# Side-chain swaps in a minibinder against a LAGLIDADG endonuclease

Target, a Bacillota LAGLIDADG endonuclease (possibly a single domain): MPHRLSVDLERLVKAFACTSLAEEAFLDVSTGNVISLCVGEQALEERESIFLRCKSQPARYRHIPHASPRELYHDMLSFVARVENPAIRAELHRALSGKAAVRSFCAAVGKFPDVAAQWEAYRRRCLLERVRKWLAREGFILAEKSVETG

Starting binder, 66 residues: MSLLDFYDREQLRGLFRAYQEYLANGGAKSPQAQFEVARFFSELSKEERKELMEIFKEFKEEEEAA

Modelled complex:
């Protein structure tokens, strides 16, 4: 039977969006808090102590999967297909065609504030769907107060 | 297209920092750094690992020049 879980949803979505190769995140299912551990930001002994605690108690501390940059890239392609202005669509598609496609897309979309806002909303919806699916696989459903309005 | 093409150099520098921490302290004393390096390397082809190690060499040379 799935458990209702009250979580810090903003932090959980942010952790799912993270593509850092030096960060690990865990959901503490007993508190709903997200623990983020970044190499170079905390004292080594403190960070490693927390990491080992999380790994040693996997029923309580659920490892949060990082966003795949490949998944992000495909979200961007799907979004670009929905852009109505053909000149903007072509520019965004060009940005996605080269090296560092994710960074290039972010720079290009930032030139068009309305499109950028649409992208942020689209991206958030994709991330929320992934969060809900992951929680379900872990045996949880979001409590009503954890859900963002919209 | 290489998996590495999906990452910018700042992200790869983050991994390099984890790799350096692992080398300096050993896996037993830096299990997060070991976990991160092992996870990412497991997703790479032999050619991609070789490409990544050349990038790490460049980062090391940049640090030594500074």
């Amino acid at each position: 039977m799935p458990h209702r879980l009250s979580v810090d949803l903003e932090r959980l979505v942010k952790a799912f969006a993270c593509t850092s190769l030096a960060e690990e995140a865990f959901l503490d299912v007993s508190t709903g808090n997200v623990i983020s551990l970044c190499v170079g930001e905390q004292a080594l002994e403190e960070r490693e102590s927390i990491f080992l605690r999380c790994k040693s108690q996997p029923a309580r501390y659920r490892h949060i999967p990082h966003a795949s940059p490949r998944e992000l890239y495909h979200d961007m392609l799907s979004f670009v297909a929905r852009v109505e202005n053909p000149a903007i669509r072509a520019e965004l598609h060009r940005a996605l065609s080269g090296k560092a496609a994710v960074r290039s897309f972010c720079a290009a979309v930032g030139k068009f504030p309305d499109v950028a806002a649409q992208w942020e909303a689209y991206r958030r919806r994709c991330l929320l769907e992934r969060v809900r699916k992951w929680l379900a696989r872990e045996g949880f459903i979001l409590a009503e107060k954890s859900v963002e309005t919209g | 297209m290489s998996l590495l093409d999906f990452y910018d150099r700042e992200q790869l520098r983050g991994l390099f920092r984890a790799y350096q921490e692992y080398l300096a302290n050993g896996g037993a004393k830096s299990p997060q750094a070991q976990f991160e390096v092992a996870r990412f390397f497991s997703e790479l082809s032999k050619e991609e690992r070789k490409e990544l190690m050349e990038i790490f060499k460049e980062f090391k040379e940049e640090e030594e020049a500074a």

The target's site combined helix residues (including Leu44, Arg47, Glu48, Phe51, Pro69, Arg70 and Tyr73), strand residues (including Glu24, Leu37 and His63) and loop residues (including Thr19, Leu21, Ala22 and Val39). The binder faced it with an N-terminal loop and two helices.

All structures and binding effects here were computed, not measured. Each mutant carried swaps in the binder and was compared with the baseline, the best design up to that point.

## 1. Arg17 to Ala, Glu36 to Ile

Arg17, in the first helix, grazed target Val39. Glu36, in the second, lay against target Ala22 and Glu24, close to a like charge.

Flagging this pair as probably far tighter than the starting design. Ala17 and Ile36 kept the same neighbors, but the clash of charges was gone. That relief plausibly helped, though neither swap was tested alone. Both were carried forward.

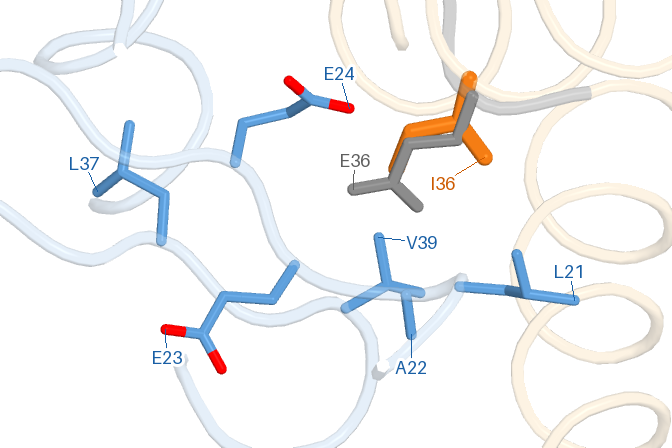
Glu36 to Ile near target Ala22 and Glu24, with the old side chain gray, the new one orange and target residues blue. Dashes in these pictures mark polar contacts in a single prediction; only those that persist from model to model count as bonds in the text.

## 2. Gln32 to Lys, Arg39 to His

Gln32, in the second helix, sat among target Glu24, Leu37, Arg47 and Phe51, hydrogen-bonding to Arg47 and the Leu37 backbone. Arg39 salt-bridged target Glu24 and touched His66.

So, against the baseline, this mutant was predicted to bind far more weakly. It could not be placed reliably, leaving its contacts unknown. Lysine may have been unwelcome beside target Arg47.

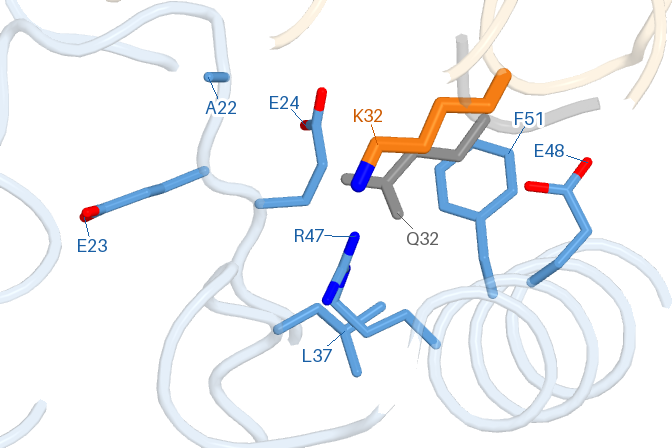
Gln32 to Lys, with target Glu24, Leu37, Arg47 and Phe51.

## 3. Gln32 to Gly, Phe40 to Tyr

Gln32 occupied the pocket beside target Leu37, while Phe40 rested on target Leu21.

In summary, the prediction was a large setback. Gly32 kept only a backbone hydrogen bond to target Glu48. Tyr40 added hydrogen bonds to target His66 and the Ser20 backbone, but these probably could not offset an emptied pocket.

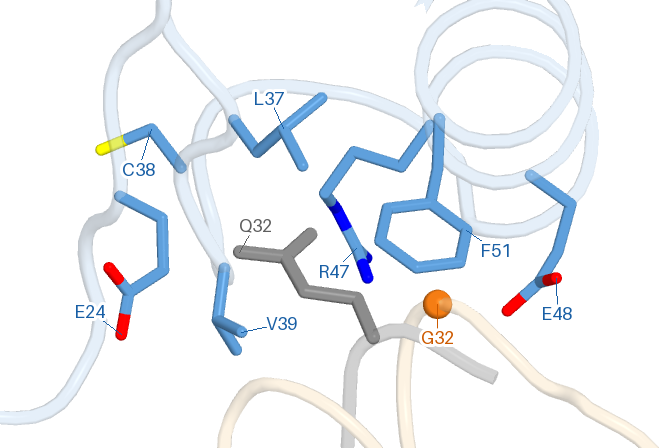
Gln32 to Gly, with target Leu37, Arg47, Glu48 and Phe51.

## 4. Ser30 to Pro, Ala33 to Lys

Ser30, in the loop before the second helix, brushed target Glu48. Ala33 brushed target Arg47 and Glu48.

These swaps were flagged as probably much looser than the baseline. Pro30 leaned on target Glu48, but Lys33 formed no salt bridge with it. Farther away, binder Gln11 lost its hydrogen bonds to target Thr19, suggesting a shifted pose.

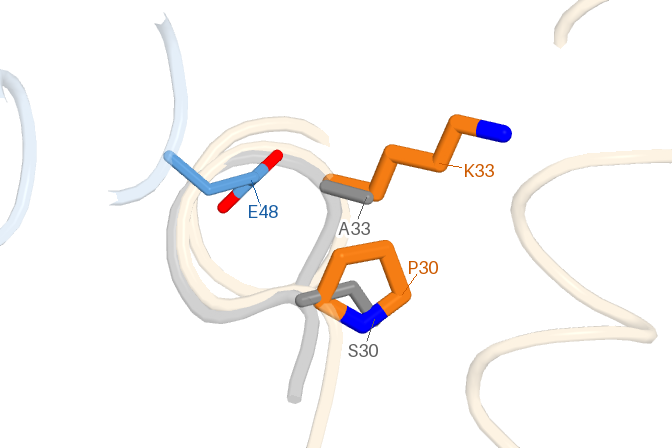
Ser30 to Pro and Ala33 to Lys beside target Glu48.

## 5. Glu21 to Lys, Ala33 to Glu

Glu21, in the first helix, salt-bridged target Arg47 and touched Leu44, though it also lay near Glu48. Ala33 made only glancing contact.

Compared with the baseline, far weaker binding was predicted. Lys21 found no stable partner, and Glu33 reached target Val39 but sat near Glu48. Trading an attraction for a repulsion was the likely cost.

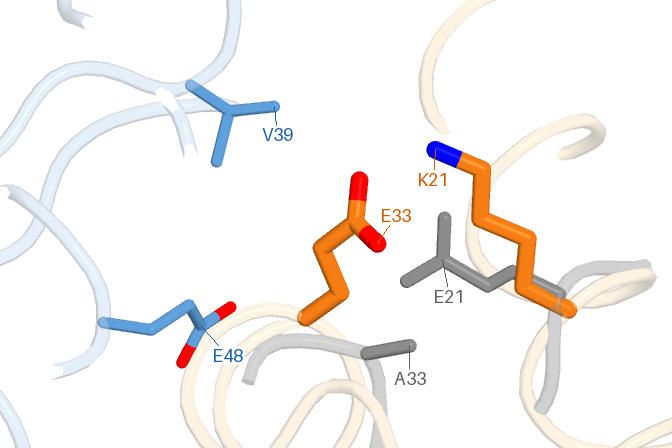
Glu21 to Lys and Ala33 to Glu with target Val39 and Glu48, the old binder overlaid on the new pose.

## 6. Glu21 to Gln, Phe40 to Ile

Glu21 paired with target Arg47, and Phe40 covered target Leu21.

The computed result was a setback. Gln21 still hydrogen-bonded to target Arg47, and Ile40 still met target Leu21. A neutral amide and a smaller hydrophobic side chain may each have been a poorer version of the original.

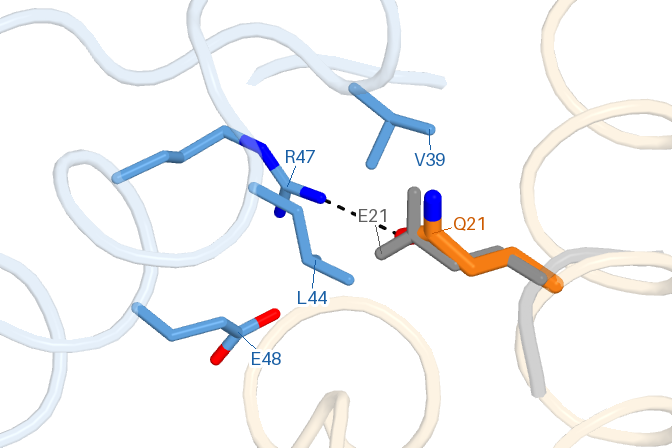
Glu21 to Gln near target Leu44, Arg47 and Glu48.

## 7. Leu15 to Ala, Arg39 to Tyr

Leu15, in the first helix, packed against target Leu21. Arg39 bridged to target Glu24.

This pair was flagged as probably looser. Ala15 still reached target Leu21, with less surface to bury, while Tyr39 held no lasting contact. Thinner packing or the missing charge could explain it.

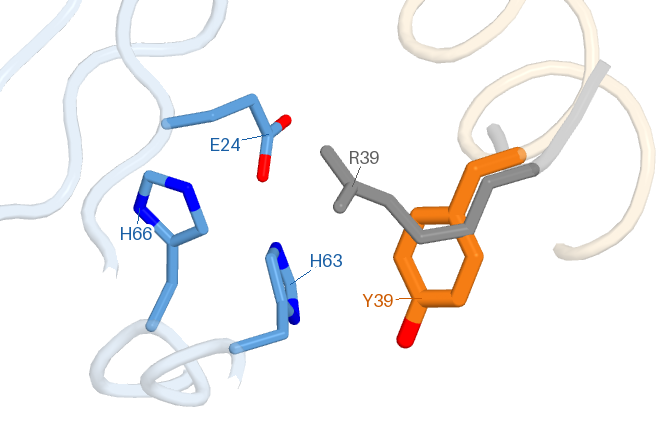
Arg39 to Tyr, with target Glu24, His63 and His66.

## 8. Ser30 to Asn, Pro31 to Arg

Ser30 skimmed target Glu48. Pro31, at the start of the second helix, lay on target Glu48, Phe51 and Leu52.

Mutant and baseline were predicted to bind about equally. Both new residues made backbone hydrogen bonds to target Glu48, and Arg31 preserved the packing on Phe51 and Leu52. This corner seemed tolerant, but the swaps were not kept.

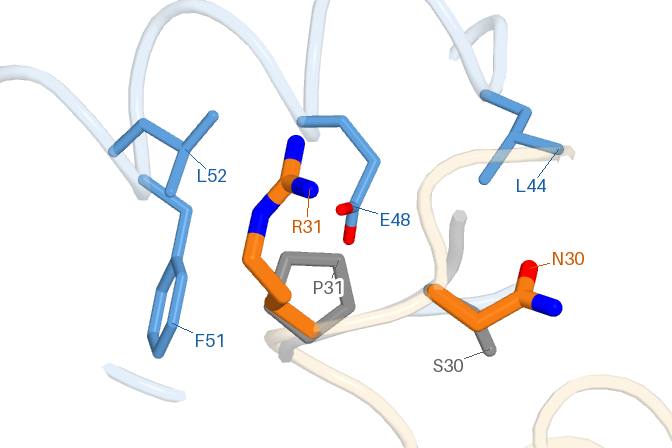
Ser30 to Asn and Pro31 to Arg beside target Glu48, Phe51 and Leu52.

## 9. Glu21 to Tyr, Arg39 to Leu

Glu21 and Arg39 formed salt bridges with target Arg47 and Glu24, respectively.

The prediction amounted to a large setback. Tyr21 settled against target Val39, and Leu39 made no steady contact. Losing both charge pairs probably outweighed the new packing.

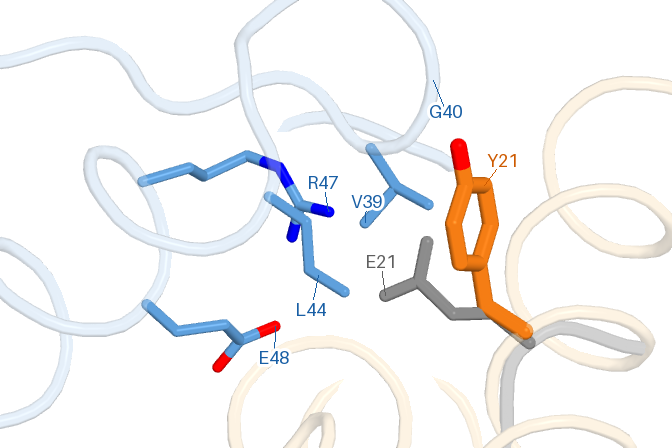
Glu21 to Tyr, with target Val39, Leu44 and Arg47.

## 10. Ala18 to Ile, Phe35 to Leu

Ala18 touched target Val39. Phe35, in the second helix, spanned target Glu24, Phe51 and His63.

These swaps were flagged as probably far looser. Ile18 added target Ala22, which binder Ile36 lost, and Leu35 retained only Phe51. Leucine seemed too small to replace the ring, and Ile18 may have crowded its neighbor.

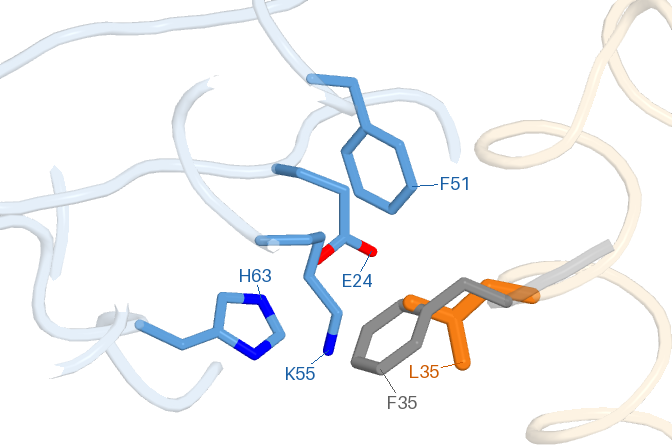
Phe35 to Leu among target Glu24, Phe51 and His63.

## 11. Leu15 to Thr, Phe40 to Trp

Leu15 and Phe40 both pressed on target Leu21.

Against the baseline, this mutant was expected to bind much more weakly. Both replacements still touched target Leu21, and Trp40 hydrogen-bonded to its backbone. However, binder Gln32 slipped off target Glu24 and Leu37. A smaller, polar side chain paired with a bulkier ring may have reseated the helices.

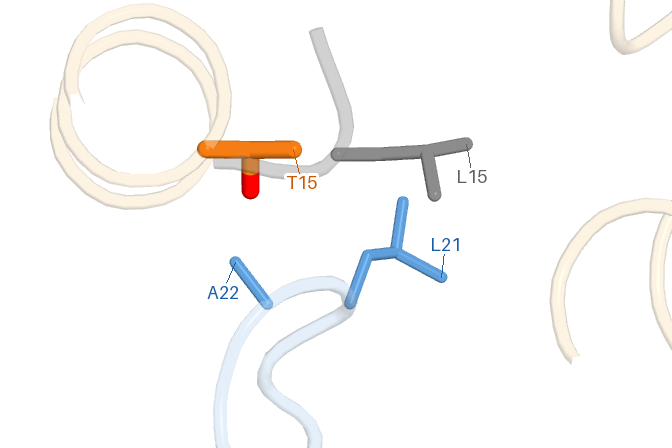
Leu15 to Thr beside target Leu21 and Ala22.

## 12. Gln11 to Asp, Gly14 to Asn

Gln11, in the first helix, hydrogen-bonded to the side chain and backbone of target Thr19. Gly14 grazed target Ala22.

Overall, this was a predicted setback. Asp11 only skimmed target Leu21, and Asn14 only skimmed Ser20 and Ala22. The lost hydrogen bonds were a likely cause, since aspartate lacks glutamine's amide donor.

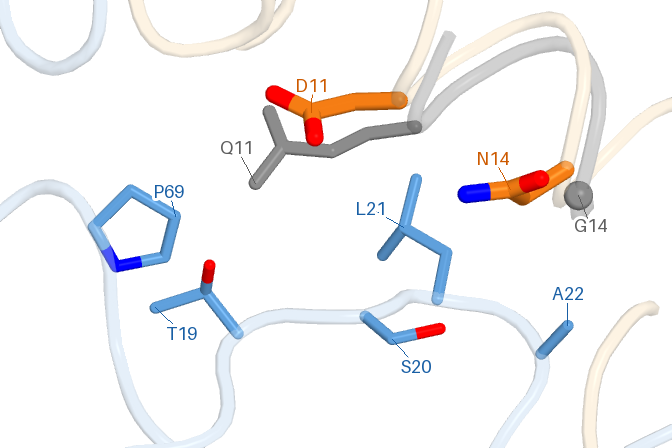
Gln11 to Asp and Gly14 to Asn along target Thr19 to Ala22.

## 13. Gly14 to Ala, Glu21 to Arg

Gly14 lay at the edge of target Ala22, and Glu21 paired with target Arg47.

This mutant was flagged as probably much looser. Ala14 changed little. Arg21 kept contact with target Leu44 but put a positive charge beside Arg47, presumably turning attraction into repulsion.

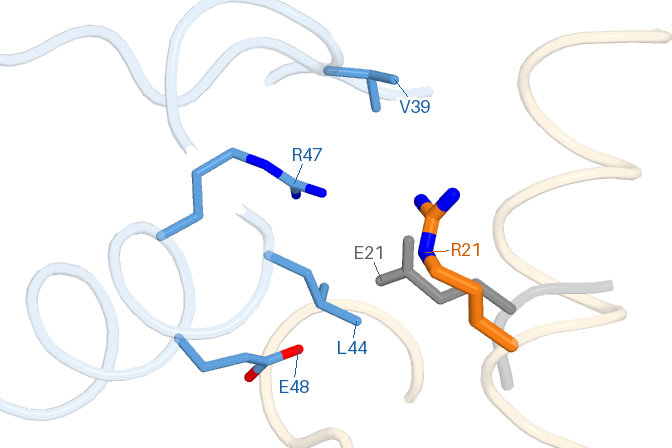
Glu21 to Arg near target Leu44, Arg47 and Glu48.

## 14. Gln11 to Glu, Glu21 to Asp

Gln11 held target Thr19, while Glu21 reached target Arg47.

The mutant was predicted to bind more weakly than the baseline. Glu11 lost the hydrogen bonds despite matching glutamine's length, again pointing to the amide. Asp21 kept the negative charge but had no steady partner, probably because it was too short.

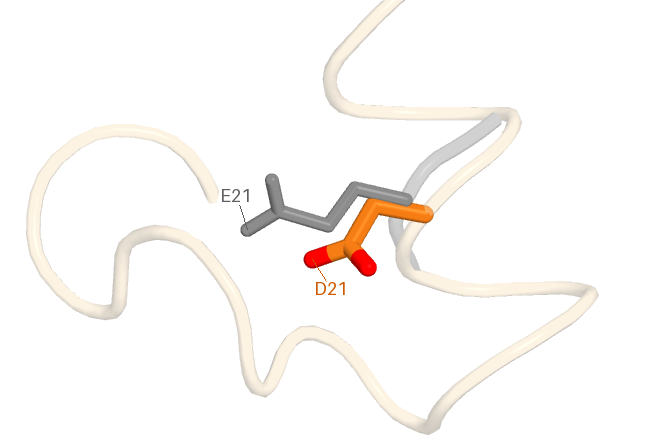
Glu21 to Asp, the old binder overlaid on the new pose, with no target residue near enough to draw.

## 15. Ala33 to Met, Phe40 to Arg

Ala33 lightly touched target Arg47 and Glu48. Phe40 sat on target Leu21.

The computed outcome was a setback. Met33 packed against target Val39 and Leu44, while Arg40 salt-bridged Glu24 and hydrogen-bonded to His66 and nearby backbone. Binder Glu21 and Pro31 lost some packing, but the contacts did not clearly explain the result.

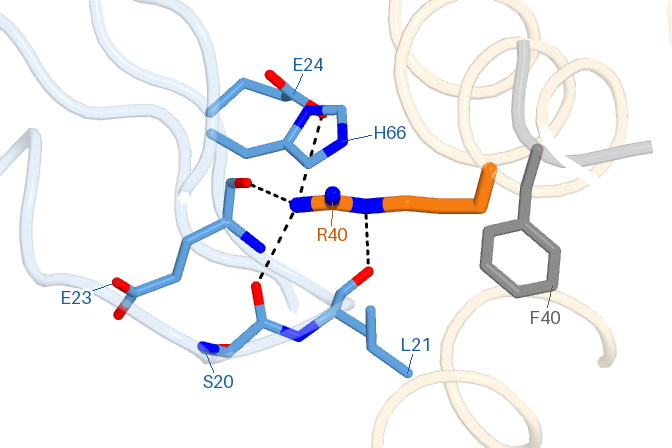
Phe40 to Arg among target Ser20, Leu21, Glu23, Glu24 and His66.

## 16. Pro31 to Ala, Gln32 to Phe

Pro31 lay on target Glu48, Phe51 and Leu52. Gln32 hydrogen-bonded to target Arg47 and the Leu37 backbone.

This pair was flagged as probably tighter. Ala31 kept target Phe51 and made a backbone hydrogen bond to Glu48. Phe32 gave up glutamine's side-chain hydrogen bonds but kept its packing partners and added target Cys38 and Val39. A better-filled pocket was a plausible reason, though the swaps were not separated. Both entered the baseline.

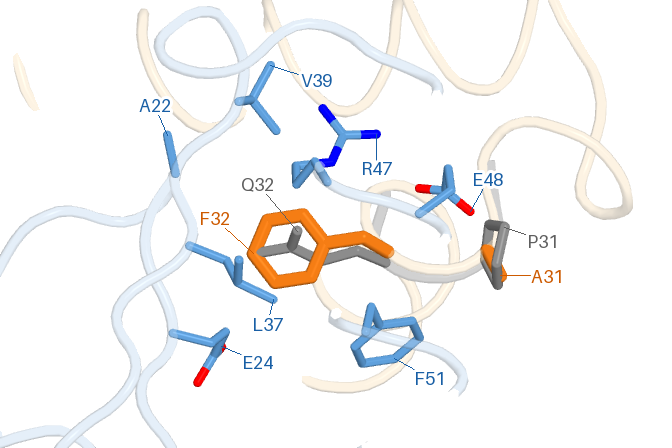
Pro31 to Ala and Gln32 to Phe, with target Leu37, Val39, Arg47, Glu48 and Phe51.

## 17. Glu21 to Arg, Phe32 to Ile

Glu21 still bridged to target Arg47, and Phe32 filled the pocket beside target Leu37.

Against the new baseline, weaker binding was predicted. Arg21 moved onto target Val39, and Ile32 packed only on Val39 and Phe51. Both the broken salt bridge and the underfilled pocket may have contributed.

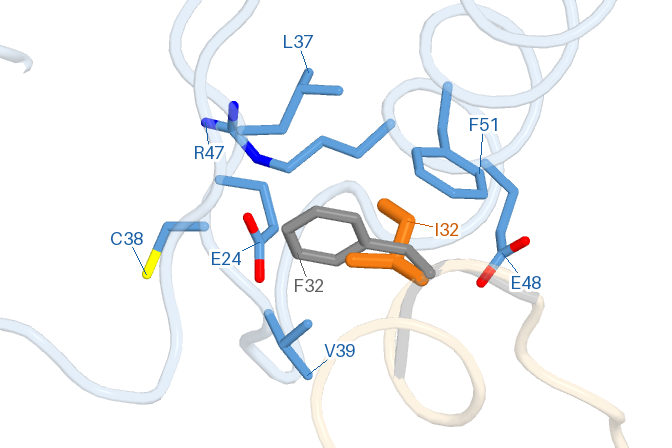
Phe32 to Ile, with target Leu37, Val39, Arg47 and Phe51.

## 18. Phe6 to Met, Phe35 to Val

Phe6, in the N-terminal loop, lay across target Pro69, Arg70 and Tyr73. Phe35 spanned target Glu24, Phe51 and His63.

In summary, this was a predicted setback. Met6 lost target Arg70, and Val35, like leucine earlier, kept only Phe51. Both surfaces seemed to suit a broad ring.

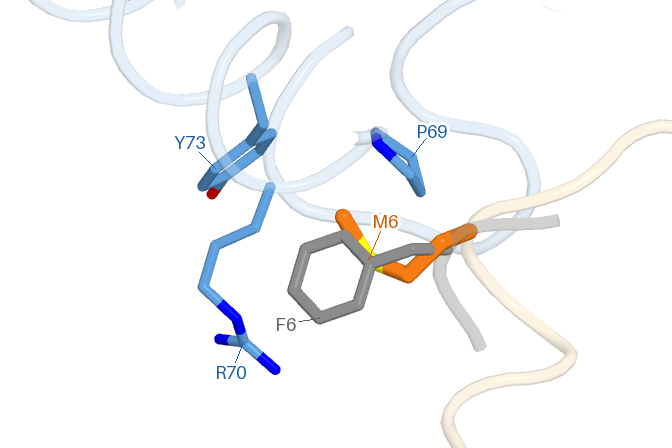
Phe6 to Met against target Pro69, Arg70 and Tyr73.

## The best design

Mutant 16 was the best overall: MSLLDFYDREQLRGLFAAYQEYLANGGAKSAFAQFIVARFFSELSKEERKELMEIFKEFKEEEEAA

It carried Arg17 to Ala, Pro31 to Ala, Gln32 to Phe and Glu36 to Ile. It was predicted to bind far more tightly than the starting design, with a confidently modelled interface.

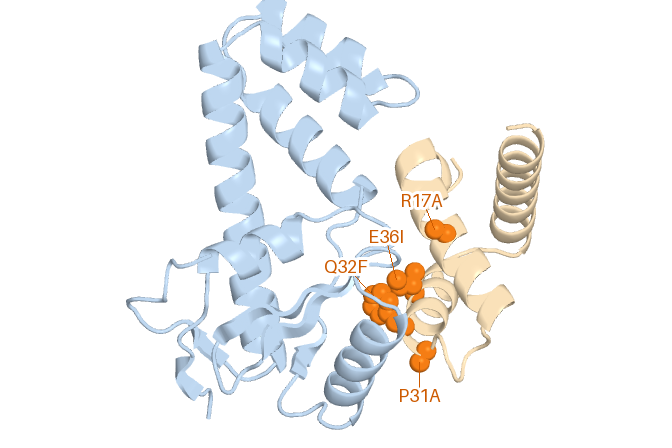
The final complex, with the target pale blue, the binder pale orange and the changed side chains as orange spheres.

## What the target wants

Because swaps came in pairs, these preferences were inferred. The predictions favored aromatic packing: binder Phe32 among target Leu37, Val39, Arg47 and Phe51, Phe35 between Phe51 and His63, and Phe6 on Pro69, Arg70 and Tyr73. Binder Tyr7, Leu15 and Phe40 covered target Leu21, and uncharged Ile36 suited the spot beside target Glu24.

Among polar residues, they favored Gln11's amide for target Thr19 and Glu21's reach and charge for target Arg47. No mutant lacking binder Arg39 improved, although in the final model it packed on target His63 instead of bridging to Glu24. Binder positions 30 and 31 allowed some variation.

The predictions argued against placing like charges together, shrinking the aromatic anchors, enlarging binder Ala33, and assuming that extra hydrogen bonds would mean tighter binding.